Interviewer: The target is alpha-ribazole phosphatase from Porphyromonas: MKELWVVRHTAVDVPEGVCYGGTDVGLKESFPEEAAVVAQNLKGYIPDVILTSPLSRAIRLAKAVGYEGAPIDARLREQHFGDWEMQRYDEITDPQMQLWYEDYIHVVPTNGESFAQLVERLGGFVEELRSSEHKRFLAFAHGGVQMAIGAYLGLYEMIDAPKYIQGYGSIVKYQL

The starting binder is a 70-residue minibinder: MSEEFEEAFDEYFDILEELQKKRREMAREDFDEDAEELYEELSEEVRLAGTLIARAIDNGGPEEARRYDR

Predicted starting complex, target first:
């Protein structure tokens, strides 16, 4: 029986309503207090393997809670929203956006990736962990990654994944 | 998840279901001006509801987003 804990980074320094996806954005000044809460919630979990998203917001959290230098796994990157990134959702005029609102699972944001594609790449990540000799994994990543892994594992359907979004600094614990 | 977010998601899903039902009906019958207008109205409603949901998700949910608004 293998365990995977996935940590969502702390609050980002991005205006409300702005899509940021895979853009490497900064963190709010509340970061030290949020990181302390994450560290407390990790107490007692002794991972064999620690991994982080390549995005600085995940790397900084890993460092702040004692895992500086955790190896990067590119598959842990947040969903790529392509051309929509750093624009307000309600100001995006790309015609593709309407299609996406009608089918956010399969429609690919322009120059980005769909939720289904995210689930697929994280499925590959999960299967690699399942085949590993290690038992306890800790990954610093993102809210989209948490939603995608839960969907891949069958904890909910992809269409329902947004209902399971967890807040900043949340830890979701999976059995593999 | 907050009660506000759950209600917004349920509304989005309801509107999306109505849009999909209308799309299936139009695929079986000749498309007319009144049907096209209703479809466009449903499409706009889906966009508005979806935008609110996307913003809430990106900011950690409605309650979490308000907590970190600084």
């Amino acid at each position: 029986m293998k365990e995977l804990w996935v940590v969502r980074h702390t609050a980002v320094d991005v205006p409300e309503g702005v899509c940021y996806g895979g853009t490497d954005v900064g963190l709010k000044e509340s970061f030290p207090e949020e990181a302390a809460v994450v560290a407390q919630n990790l107490k007692g979990y002794i991972p064999d393997v620690i991994l982080t998203s390549p995005l600085s917001r995940a790397i900084r959290l890993a460092k702040a809670v004692g895992y500086e230098g955790a190896p990067i796994d590119a598959r842990l990157r947040e969903q790529h929203f392509g051309d929509w990134e750093m624009q307000r959702y309600d100001e995006i005029t790309d015609p593709q956006m309407q299609l996406w609102y009608e089918d956010y699972i399969h429609v690919v944001p322009t120059n980005g990736e769909s939720f289904a594609q995210l689930v697929e790449r994280l499925g590959g990540f999960v299967e690699e962990l399942r085949s590993s000799e290690h038992k306890r994994f800790l990954a610093f990543a993102h809210g989209g990654v948490q939603m995608a892994i839960g969907a891949y594992l069958g904890l909910y359907e992809m269409i329902d994944a947004p209902k399971y979004i967890q807040g900043y600094g949340s830890i979701v614990k999976y059995q593999l | 998840m907050s009660e506000e977010f759950e209600e917004a998601f349920d509304e989005y899903f309801d509107i999306l279901e109505e849009l999909q039902k209308k799309r299936r009906e139009m695929a079986r019958e000749d498309f007319d001006e009144d049907a096209e207008e209703l479809y466009e109205e449903l499409s706009e409603e889906v966009r508005l509801a979806g935008t609110l949901i996307a913003r809430a998700i990106d900011n950690g949910g409605p309650e979490e987003a308000r907590r970190y608004d600084r």

Where do they meet?

Designer: Binder helix 2 lies against target Y20, Y89, W100, Y101 and Y168. Helix 1 reaches target E102 and the stretch from I159 to K163, while helix 3 sits near target E34. All structures and binding outcomes here are computer predictions, not measurements.

Interviewer: What does D10M+N59H+Y68K do in the opening round?

Designer: Predicted binding is essentially unchanged, so the starting design remains the incumbent. In helix 2, H59 gains contact with target V14 and Y20 and hydrogen bonds to V18 and Y168. But K68 gives up the tyrosine's contacts with target A11, K28, E34 and Y168, so gain and loss may cancel. M10, like the aspartate, only grazes target K163.

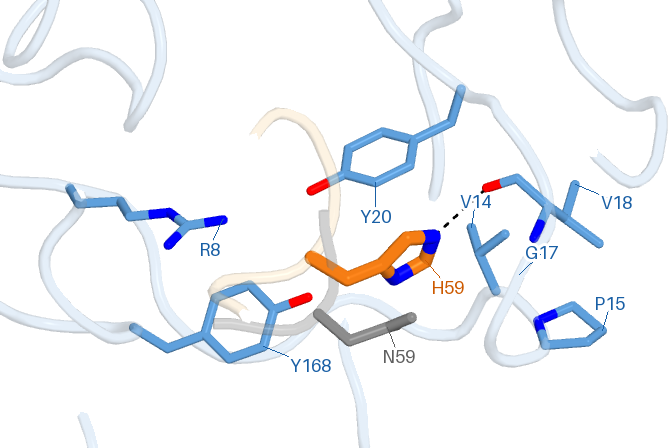
N59H near target V14, V18, Y20 and Y168, with the old side chain gray, the new one orange and target residues blue. Here and below, any dashes link polar atoms that lie close in one sampled model; the description keeps to bonds found in a majority of the models.

Interviewer: And T51I?

Designer: It is predicted to bind more tightly and becomes the incumbent. This helix 2 position trades a hydrogen bond to target Y101 for packing against Y89, D90 and Y101. Nonpolar surface between the two tyrosines seems worth more than the polar bond.

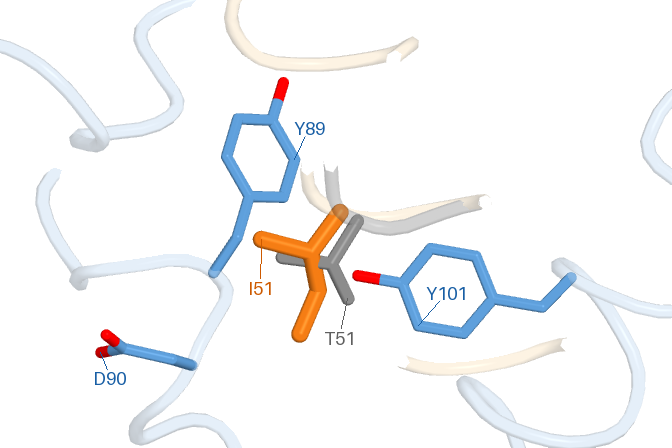
T51I beside target Y89, D90 and Y101.

Interviewer: What about F9V+F13K+N59D?

Designer: The trio is expected to enhance affinity and is carried forward. In helix 1, K13 still lies against target I159 and adds a salt bridge to D160, despite the nearby positive K163. V9 keeps contact with target K163 but lets go of P162. D59 lands near target E16, a like charge. The salt bridge is a plausible benefit, but no edit can take sole credit.

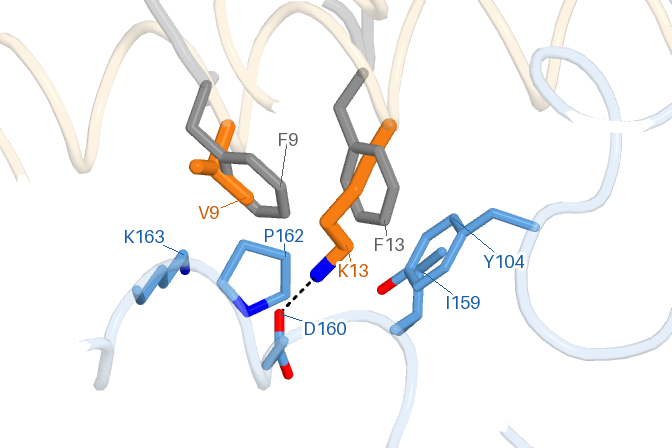
F9V and F13K near target I159, D160, P162 and K163.

Interviewer: How does D59V fare?

Designer: It is a far poorer predicted binder and is dropped. Valine removes the like-charge pairing with target E16, and its backbone bonds to Y168, yet binder I57 loses its packing on target P162 and I165. A branched, nonpolar residue may disturb how the end of helix 2 sits.

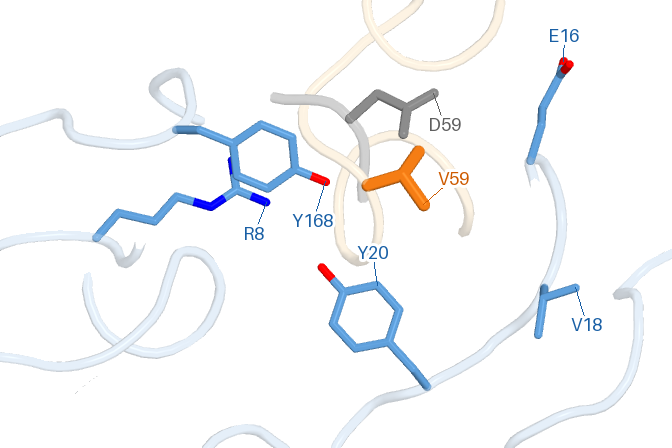
D59V near target E16, V18, Y20 and Y168.

Interviewer: And R47H+D59G+R66T?

Designer: That set is expected to reduce affinity sharply, so the incumbent stays. H47 adds a hydrogen bond to target Q98 and keeps Y101, while position 66 has no lasting contact either way. G59 bonds to target Y168 through its backbone, but binder D58 loses its own bond there, and I57 loses target R8 and I165. Flexible glycine may loosen the helix end, though it isn't tested alone.

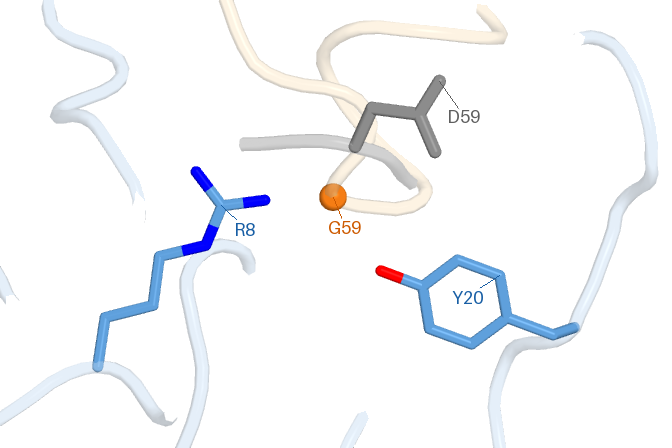
D59G near target R8 and Y20, with the old binder laid onto the new pose.

Interviewer: What happens with F5W+D10Y?

Designer: The design is predicted to bind much more weakly and is set aside. W5 rests on target I165 as the phenylalanine does, but Y10 forfeits the incumbent's salt bridge to K163. The binder shifts, and its S43 loses hydrogen bonds to target Q98 and E102. The lost charge, the added bulk on helix 1, or both could be responsible.

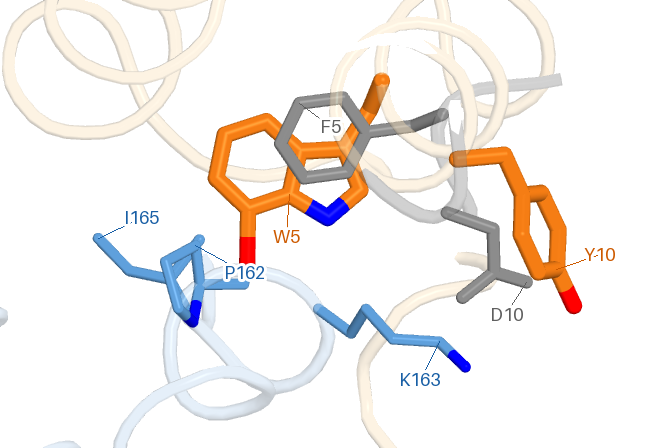
F5W and D10Y beside target P162, K163 and I165.

Interviewer: What about D59K?

Designer: It is expected to reduce affinity greatly, and D59 stays. A positive charge might seem a natural partner for target E16, but the lysine only leans against it, with no salt bridge. The contacts don't explain so large a loss.

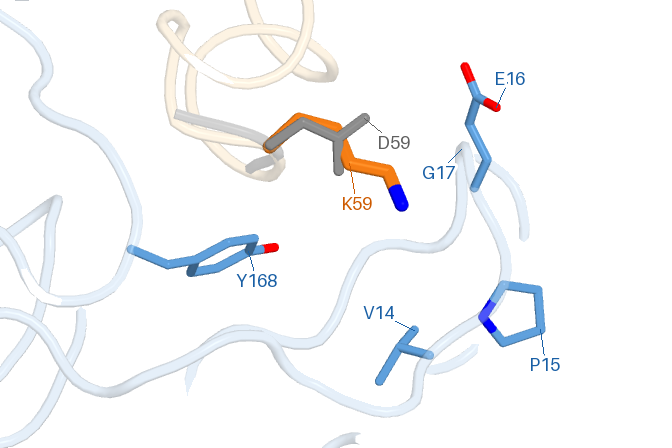
D59K near target P15, E16 and G17.

Interviewer: Next, S43L+R55S?

Designer: This is a better predicted binder and the new incumbent. Both edits are in helix 2. L43 keeps the backbone bond to target Q98 but loses the serine's side-chain bonds to Q98 and E102. S55 largely withdraws from target G17 and Y89 and removes a positive charge near R88, while binder A54 gains contact with target W100. Less repulsion may help, as may leucine's preference for helices, but the two aren't separated.

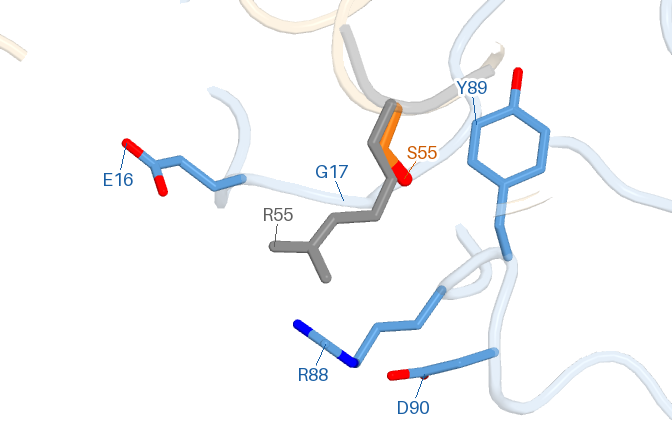
R55S near target G17, R88 and Y89.

Interviewer: And E4A+A54F?

Designer: The pair is predicted to bind more tightly and is kept. Where alanine touches target Y89 and W100, F54 also reaches Y101 and Y104, nesting its ring among aromatic side chains. Binder S55 settles against target Y89 too. Position 4 stays clear of the target, so F54 is the likelier cause, though it isn't isolated.

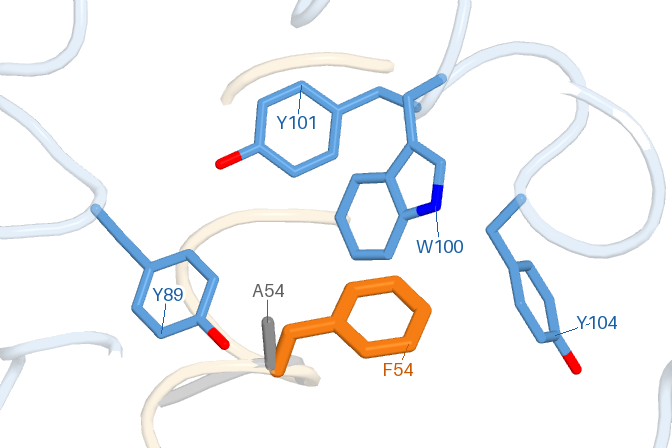
A54F among target Y89, W100, Y101 and Y104.

Interviewer: How about E11Y+V46L?

Designer: Predicted affinity hardly moves, and neither edit is adopted. Position 11 makes no stable contact, and L46 covers target Y101 and E102 just as valine does. Binder L19 loses target E102 and I51 loses Y101, so the larger residue may simply displace its neighbors.

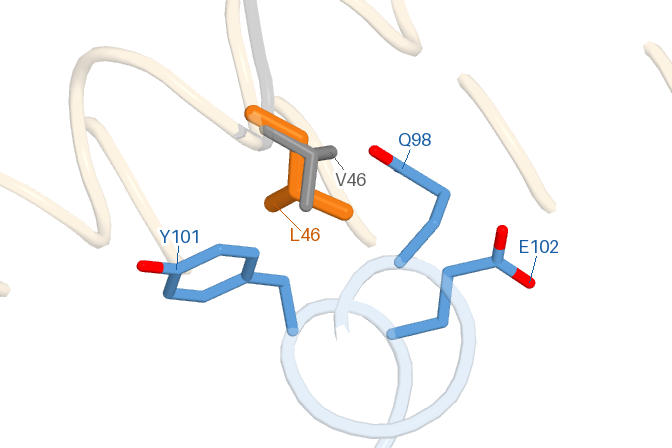
V46L beside target Q98, Y101 and E102.

Interviewer: What does D58S do?

Designer: It is neither a better nor a poorer predicted binder, so D58 remains. Serine preserves the backbone bonds to target Y20 and Y168 and the hydrogen bond to Y89. Packing on Y20 and Y89 thins out with no clear cost, suggesting that the bonds matter more than the charge.

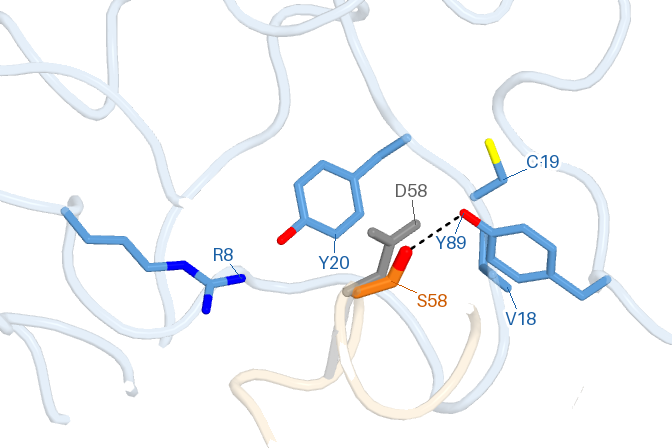
D58S near target R8, Y20 and Y89.

Interviewer: And K22V+V46L?

Designer: Expected affinity stays about level, and the incumbent holds. Position 22 is away from the interface. L46 again meets target Y101 and E102 while binder I51 loses Y101, so the extra carbon seems to buy nothing.

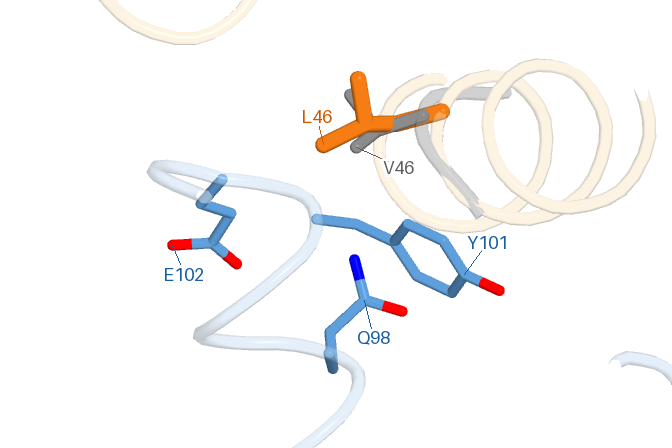
V46L against target Y101 and E102.

Interviewer: What about F5L+I57L+D58I?

Designer: That is a much poorer predicted binder and is discarded. I58 touches target C19 and F81 but loses the bonds to Y20, Y89 and Y168. L57 gains target W100 while giving up R8 and I165, and L5 moves from target I165 to P162. Binder F54 also slips off target Y101 and Y104. Losing the bonds that serine preserves is a likely cause, but the three edits share the result.

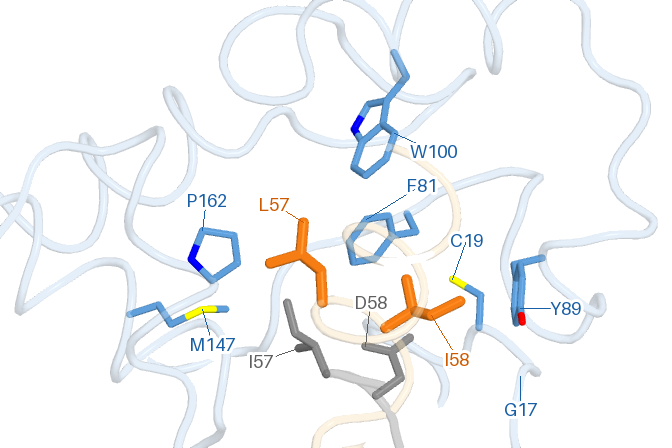
I57L and D58I near target C19, F81, Y89, W100, M147 and P162.

Interviewer: And K13R+L16F+D59N?

Designer: It is predicted to bind more weakly and isn't kept. R13 retains target I159 and the D160 salt bridge, and F16 extends from target E102 to D103 and I159. However, N59 lacks the bonds that D59 makes in this incumbent to target Y168 and the backbone of G17, and binder F54 loses target Y101. Those losses may outweigh the new packing.

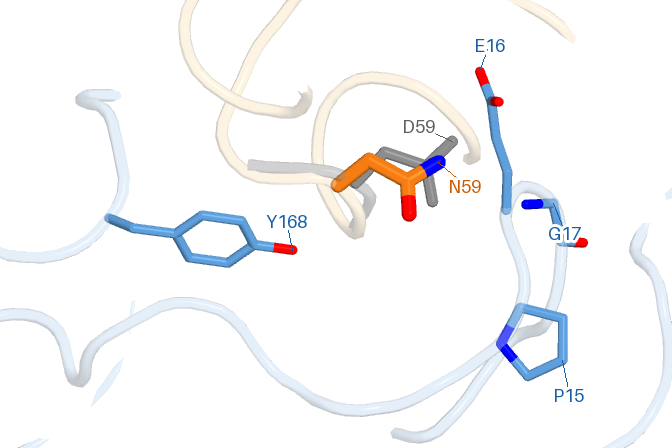
D59N near target E16, G17 and Y168.

Interviewer: How does E6L+D58S come out?

Designer: Predicted binding is about the same, so the incumbent stands. L6 makes firmer contact with target K163, but binder M1 loses its own, perhaps an even exchange. S58 again keeps the bonds to target Y20, Y89 and Y168.

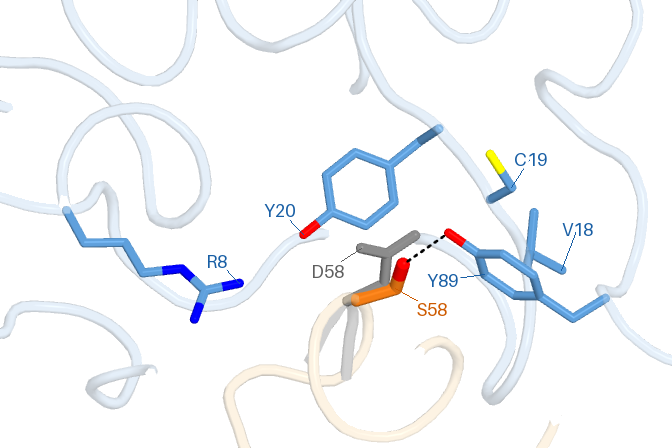
D58S beside target Y20 and Y89.

Interviewer: Which design is best overall?

Designer: The one carrying E4A+F9V+F13K+S43L+T51I+A54F+R55S+N59D, a far better predicted binder than the start, with a confidently modelled interface. Its sequence is: MSEAFEEAVDEYKDILEELQKKRREMAREDFDEDAEELYEELLEEVRLAGILIFSAIDDGGPEEARRYDR

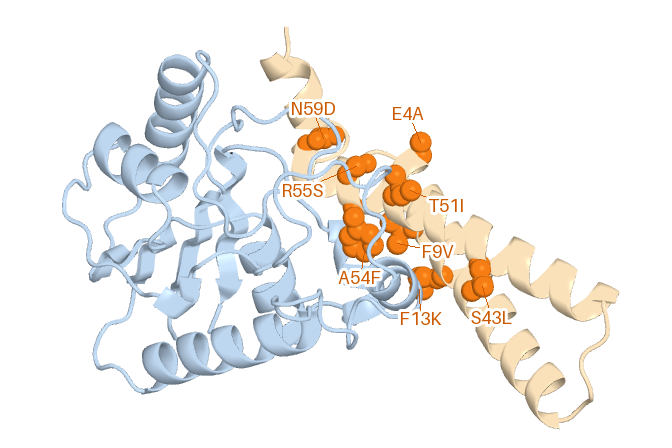
The final complex, with the target pale blue, the binder pale orange and side chains that differ from the start as orange spheres.

Interviewer: What does this target want from a binder?

Designer: The predictions favor nonpolar packing from helix 2 into the target's aromatic patch of Y89, W100, Y101 and Y104, with isoleucine at binder position 51 and, probably, phenylalanine at 54. Binder I57 extends that surface to target M147, P162 and I165. Position 58 suits a small polar residue, aspartate or serine, that keeps the bonds to target Y20, Y89 and Y168. At 59 they favor aspartate, despite target E16. On helix 1, the best design pairs K13 with target D160, D10 with K163 and R23 with E102.

They argue against valine or lysine at binder position 59. Less certainly, since these edits come in groups, they disfavor glycine or asparagine there, isoleucine at 58, added bulk at 5 and 10, and arginine at 55 near target R88. Enlarging binder V46 brings no predicted gain.